# A nanobody against a Bradyrhizobium DUF6894 protein

The target is a DUF6894 domain-containing protein from Bradyrhizobium.

Target sequence: MGRYYFHIRLREQLITDLEGSDFCDLAAARLEALAAARHILADAIRSGNENIPDAFVLADSEGRELESVPLASVLPDRLKH

Starting nanobody, numbered sequentially along the chain: QVQLVESGGGLVQPGGSLRLSCAASGFDFLYFVIYWVRQAPGKGPEWLSHMNLARNLIKYTDSVKGRFTISRDNAKNTLYLQMNSLKPDDTAVYYCVARPINELDLEYWGQGTQVTVSS

This is the structural model for those sequences.
């Protein structure tokens, strides 16, 4: 059980998540990041918005970056070009 | 420039329903936490709910949970508050408030919309 933060990578910028949430482990936090990524991409497609974030960067309460979750990773492999 | 315009307030009988709108401009909801806040006569502000779209996260205070629902139309950059089972205690001016996800000391407020629940 720990607190995880979902920072947003937008090109060279890291937009920090100041809220965070508690999860059992990193794997649970990753599932949440994947769900959020799917939501963002679906809205972007629906709206035609091409200015979307590159990735979530998961971090712990000490600010350590634990994992990068690219938004593109939720796309079917045939669309990842 | 960040702008928020609330609408949809009015007079309604107890048990009734009302839907408020918050039309936003000058920012993308994805990079802000959006709140609904109300202020009743003689009381301080009550922060009812918030939406962190990047986190796909919506939370409600206990006083409105189950009765109020946030929804959005990102194509119109508009947030909605559906209010059901309204009570006289819900009478207040309702505001939407925006804070950047990475700078919670900055707040942008709408003008407010009056909701009156009276028999």

Every structure and binding effect described here is computed, not measured.

## The hydrophobic patch and the CDR3 edge

The first variant combines Y31W in CDR1 with A54L and N56S in CDR2. The binder's Y31 rests on target I8, I15 and P53, A54 grazes I8, A36, I40 and F56, and N56 lies against H39. Together, the substitutions leave the nanobody a much weaker predicted binder than the starting design, which remains the baseline. W31 covers target I8, L10 and I15, L54 reaches F6 and F56, and S56 hydrogen-bonds to E32. However, binder H50 loses its hydrogen bond to E19 and framework R72 lets go of H39, so the added bulk may disturb how the nanobody sits.

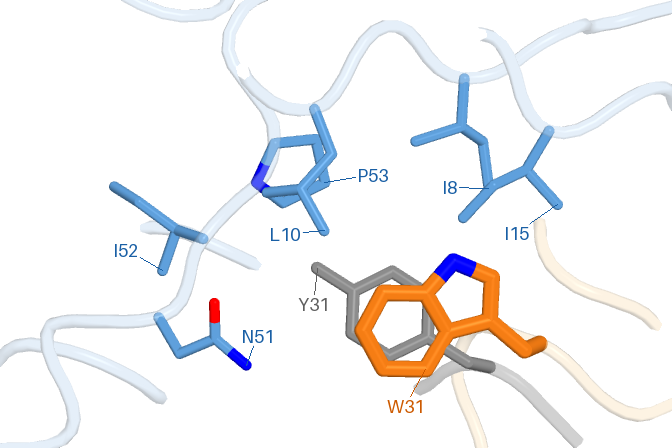
Y31W, with the old side chain gray, the new one orange, and target residues including I8, L10, I15 and P53 blue. Each close-up shows one of several predicted models, with close polar atoms joined by dashes; only those that persist from model to model count as bonds in the text.

N102D changes a CDR3 residue that leans on target I15. The mutant should bind less avidly than the baseline. D102 touches both I15 and T16, so lost packing is an unlikely cause. More plausibly, a negative charge is unwelcome beside a target stretch that carries D17 and E19.

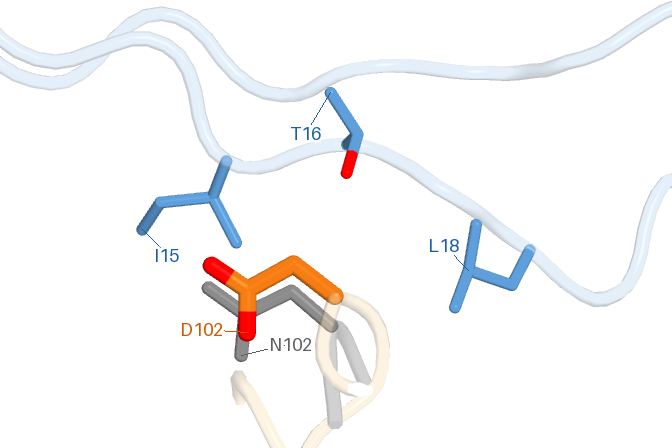
N102D beside target I15, T16 and L18.

Next door, E103N replaces a glutamate that only brushes target L18. This variant is predicted to be a better binder than the baseline and takes its place. N103 is just as peripheral, and binder R72 loses its packing against H39, so the contacts do not explain the gain. Removing an acid near an acidic surface may.

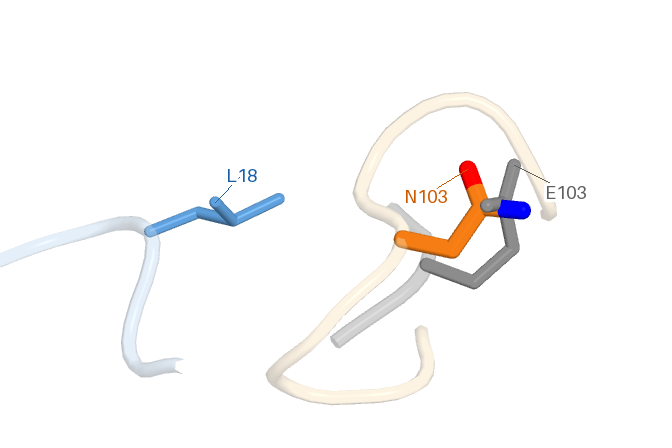
E103N beside target L18.

Y31F and A54E alter the tyrosine, now lying on target I8, L10 and I15, and the alanine at the edge of the hydrophobic patch. Adding the pair should make binding far weaker. The model cannot place this variant reliably, so there are no contacts to read. A carboxylate near target I8, I40 and F56 could be costly, though the missing hydroxyl may matter too.

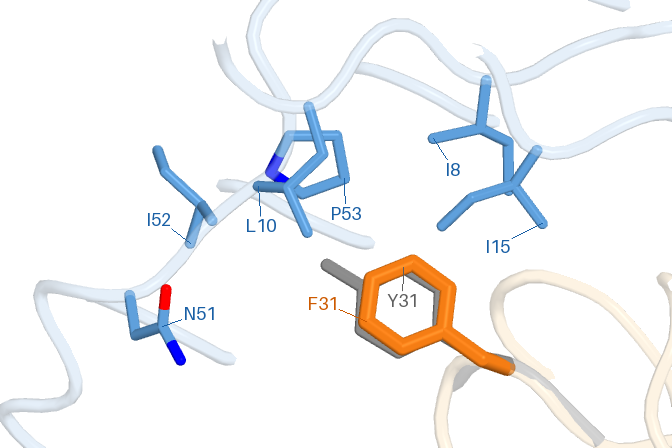
Y31F, laid onto the earlier design's pose, near target I8, L10, I15 and P53.

Y31V, R55Y and N103S span all three CDRs. Y31 covers target I8, L10 and I15, R55 lies against F6 and hydrogen-bonds to S21, and N103 skims L18. The changes leave a far weaker binder in the prediction. Again no trustworthy arrangement emerges, and lost contacts at positions 31 and 55 are only a reasonable guess at the cause.

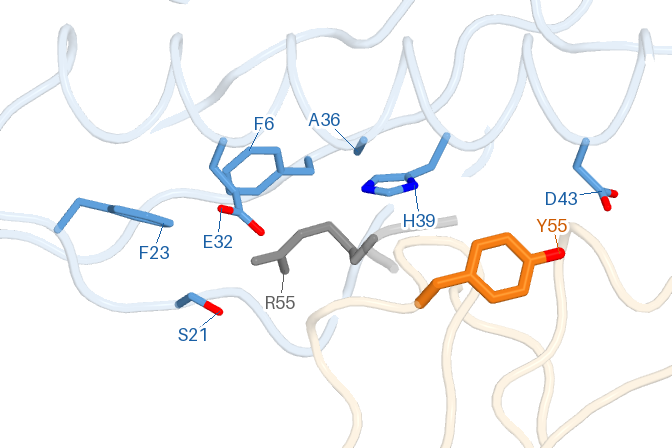
R55Y, laid onto the earlier design's pose, near target F6, S21, E32 and H39.

## The I15 to E19 stretch and the helix at E32

V33I in CDR1 comes with I101M and N102D in CDR3. V33 hardly reaches target E19, I101 sits on I15 and makes a main-chain hydrogen bond with L18, and N102 contacts I15 and T16. The triple mutant should bind more avidly than the baseline, and all three substitutions are carried forward. M101 keeps the old contacts and extends to target I8, D102 adds a main-chain hydrogen bond with T16, and I33 stays marginal. Methionine's longer reach is an attractive explanation, particularly as N102D alone is unfavorable, but no variant isolates it.

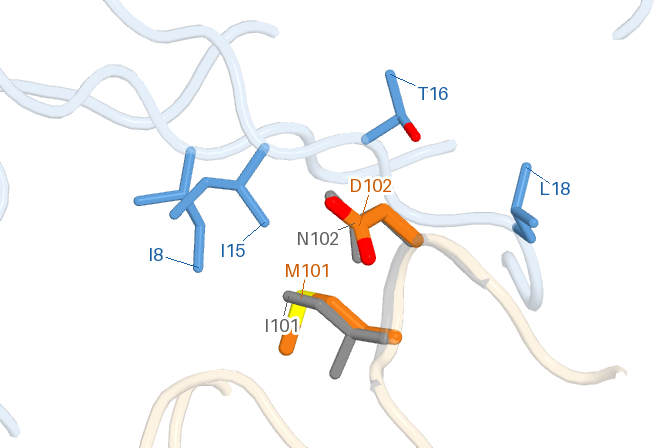
I101M and N102D with target I8, I15, T16 and L18.

L57K changes a CDR2 leucine that grazes target S21, while D102N restores the asparagine against I15 and T16. This variant is modelled as a better binder and becomes the baseline. K57 forms a salt bridge with target E32, and N102 keeps the main-chain bond to T16, which therefore does not require aspartate. Binder Y31 slips off P53. Both substitutions make the nanobody more positive, which probably suits this acidic site.

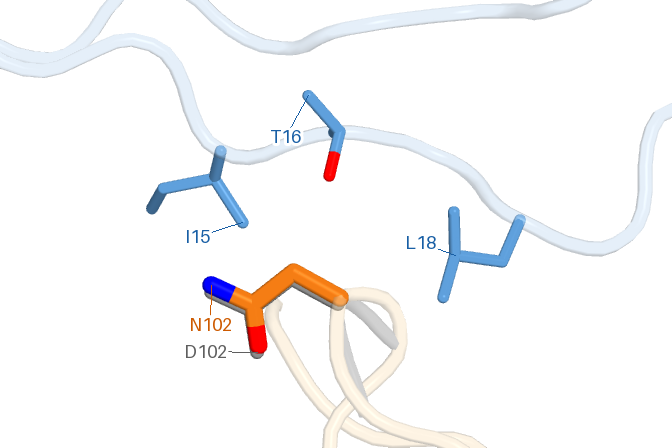
D102N beside target I15, T16 and L18.

## CDR1 and the surroundings of target E19

L30P replaces a CDR1 leucine that spans target I40 and P53. Introducing it should weaken binding. P30 holds only I40, and binder N56 loses a hydrogen bond to H39. Around target E19, H50 packing gives way to polar contacts from N52 and R55. Although Y31 regains P53, proline is probably too short or too constraining to stand in for leucine.

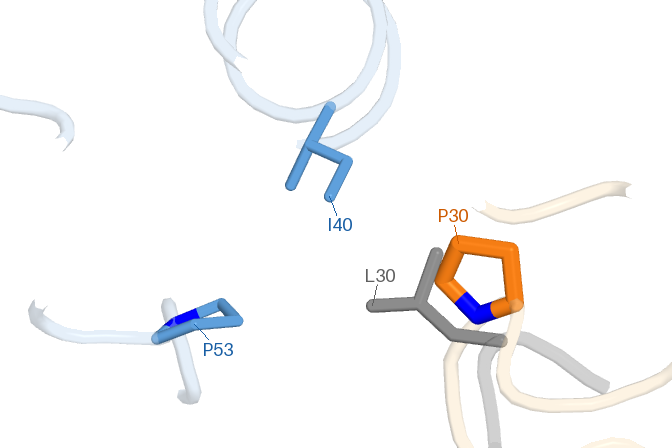
L30P with target I40 and P53.

Y31I and R55Y alter the ring on target I8, L10 and I15 and the arginine that now engages F6, S21 and E32. The pair leaves the nanobody a much weaker predicted binder. The pose shifts: I31 retains only I15, while Y55 lies against H39 and makes a backbone hydrogen bond to E32. Binder N56 leaves H39 and K57 loses its salt bridge, suggesting that one or both original residues help hold CDR2 in register.

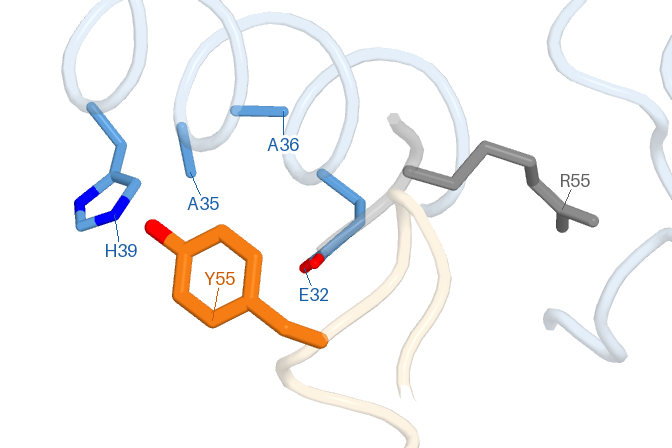
R55Y near target E32, A35, A36 and H39, with the old binder laid onto the new pose.

F29M, N52D and E107L change one residue in each CDR. F29 and E107 have no stable contact with the target, and N52 only brushes E19. This mutant should bind far less avidly than the baseline. None of the new side chains engages the target, yet binder Y31 loses I8, H50 its packing on E19, and R55 its bond to S21. Repulsion between D52 and target E19 is plausible, as is a change in how position 29 supports CDR1.

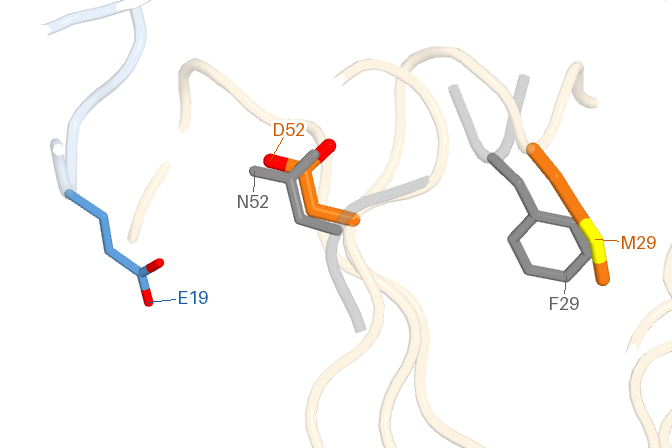
N52D and F29M with target E19.

I33K and L104K put lysines where the binder's isoleucine meets target E19 and its CDR3 leucine meets L18. The variant is expected to be a much worse binder than the baseline. K33 forms salt bridges with D17 and E19, and K104 still touches L18, but the binder's R55, N56 and N102 lose their polar links to E32, H39 and T16, respectively. Partly burying the lysines may cost more than the new bridges return, even on an acidic target.

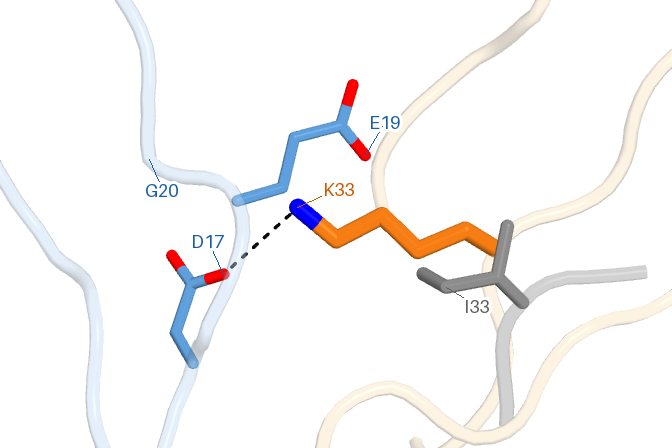
I33K with target D17, E19 and G20.

L30A shortens the leucine on target I40 and P53, and N56Q lengthens the asparagine that rests against H39 and hydrogen-bonds to it. Adding both should make binding much weaker. A30 makes no lasting contact, and Q56 touches H39 without the hydrogen bond. The loss at position 30 echoes the proline result, though either substitution could contribute.

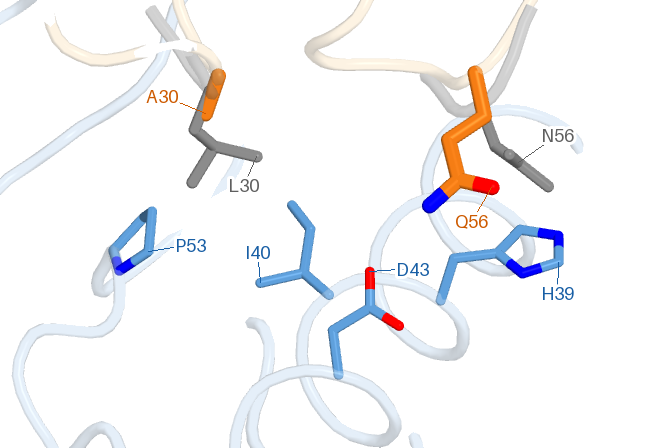
N56Q and L30A with target H39, I40, D43 and P53.

I33L and M101E replace the isoleucine against target E19 and the methionine that covers I8 and I15 while pairing its backbone with L18. They leave a far weaker binder by prediction. L33 scarcely reaches E19, E101 gives up the methionine's contacts and sits near target D17, and binder N102 loses its bond to T16. Charge repulsion and lost hydrophobic packing probably loosen CDR3 together.

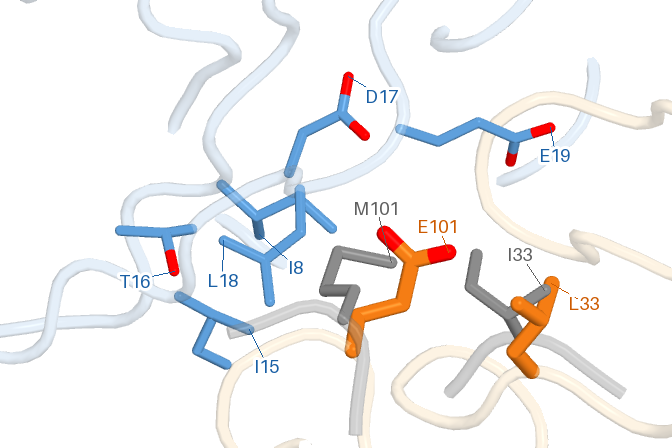
M101E and I33L with target I8 and the stretch from I15 to E19.

## CDR2 and the flanking contacts

The next variant carries A54S, R55E and N102D. A54 borders the hydrophobic patch, R55 engages target F6, S21 and E32, and N102 lies along I15 and T16. It should bind much less avidly than the baseline. S54 hydrogen-bonds to E32 and D102 keeps its predecessor's contacts, but E55 finds no steady partner and binder N56 comes away from H39. Reversing the charge opposite E32 is the likeliest cause.

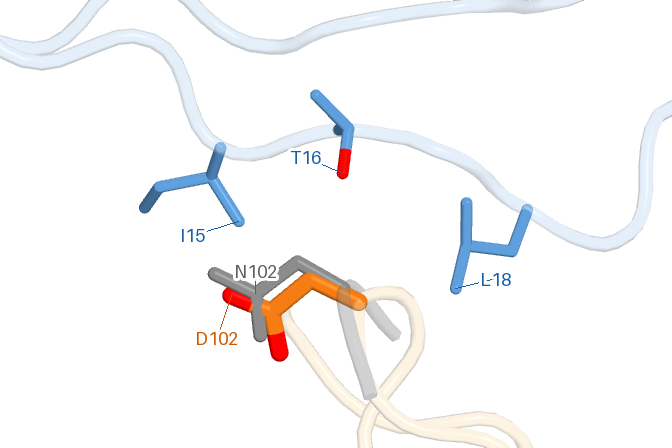
N102D with target I15, T16 and L18.

Y35M changes a CDR1 tyrosine that just reaches target E19, and it comes with N102D, again at I15 and T16. This variant is a worse predicted binder than the baseline. M35 has no persistent contact, D102 preserves the existing ones, and binder M101 picks up D17. The contacts explain little, but the result fits a penalty for an acid at position 102.

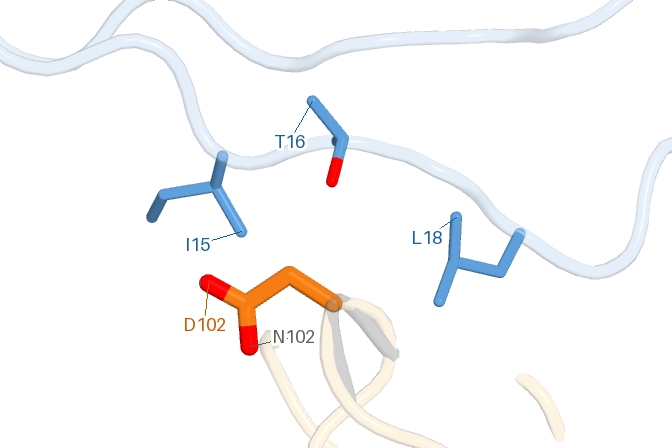
N102D alongside target I15, T16 and L18.

H50S, R55N and L104M replace the CDR2 histidine hydrogen-bonded to target E19, the arginine on F6, S21 and E32, and the leucine on L18. Together they should make binding far weaker. S50 loses E19, N55 keeps F6 and S21 but not the E32 salt bridge, and M104 still meets L18. Binder N56 also leaves H39, and K59 comes close to the like charge of target R3. The shorter CDR2 side chains seem unable to hold the target's acids.

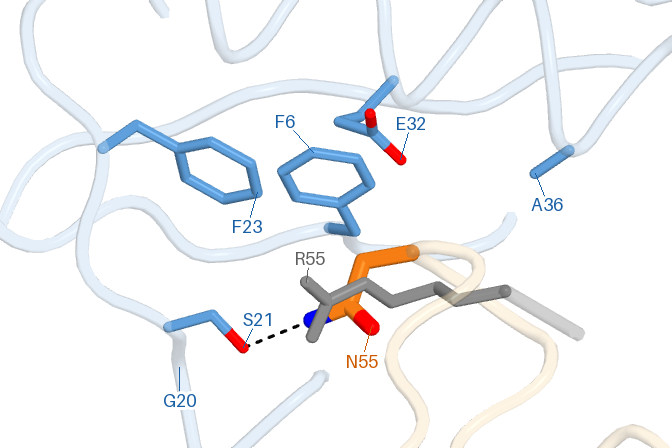
R55N near target F6, S21, F23 and E32.

Y31L and L104V trim the side chains resting on target I8, L10 and I15 and on L18, respectively. The substitutions leave the nanobody a much weaker binder in the model. V104 still reaches L18, but L31 keeps only I15, and binder N102 loses its main-chain bond to T16. Like isoleucine, leucine apparently cannot cover the surface that the ring does.

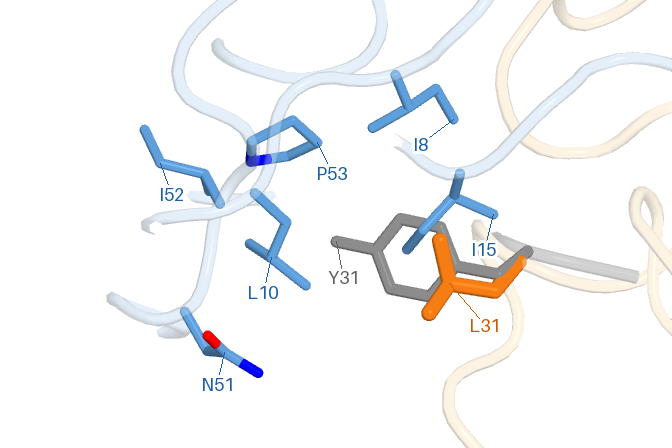
Y31L near target I8, L10, I15 and P53.

L30Y, K57Y and M101L change the leucine on target I40 and P53, the lysine paired with E32, and the methionine on I8 and I15. The mutant should bind less avidly than the baseline. Y30 keeps I40 and trades P53 for a hydrogen bond to D43, Y57 merely skims S21 and E32, and L101 retains only the backbone bond with L18. New contacts from binder N52 and R55 to E19 seem not to repay the lost salt bridge and packing.

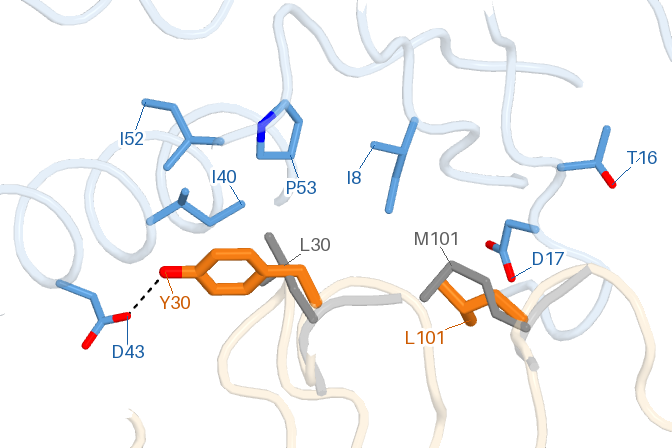
M101L and L30Y near target I8, D17, I40, D43 and P53.

## The whole interface

The best design carries V33I, L57K, I101M and E103N. It is predicted to bind far better than the starting nanobody, with a confidently modelled interface.

Final sequence: QVQLVESGGGLVQPGGSLRLSCAASGFDFLYFIIYWVRQAPGKGPEWLSHMNLARNKIKYTDSVKGRFTISRDNAKNTLYLQMNSLKPDDTAVYYCVARPMNNLDLEYWGQGTQVTVSS

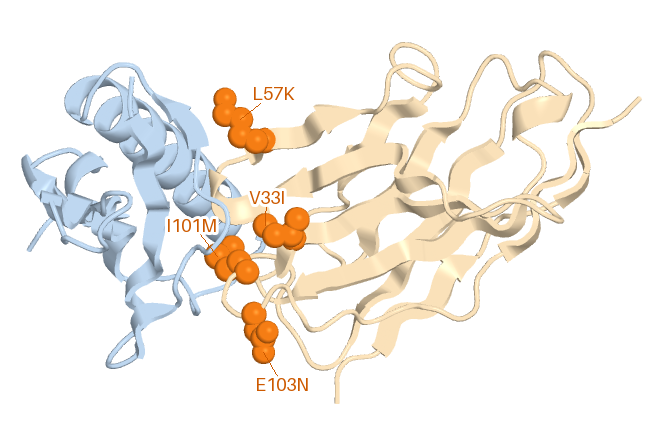
The final complex, with the target pale blue, the binder pale orange, and side chains that differ from the start as orange spheres.

The predictions favor a binder that covers the target's hydrophobic patch and complements the acids around it. The cover comes from leucine at 30 against I40 and P53, tyrosine at 31 across I8, L10 and I15, methionine at 101 reaching I8 and I15, and leucine at 104 on L18. The CDR3 backbone pairs with target T16 and L18. On the polar side, the favored arrangement has binder H50 and I33 at E19, R55 spanning F6, S21 and E32, K57 also at E32, N56 at H39, and R72 at D43.

The predictions disfavor proline at 30 and acids at 102 and 103, where neutral asparagine does better, and these conclusions rest on single substitutions. Combined variants argue more tentatively against acids at 52, 54, 55 and 101, against replacing Y31 or R55, and against lysines at 33 and 104. Positive charge appears most useful where it reaches target E32 and leaves the neighboring packing and hydrogen bonds intact.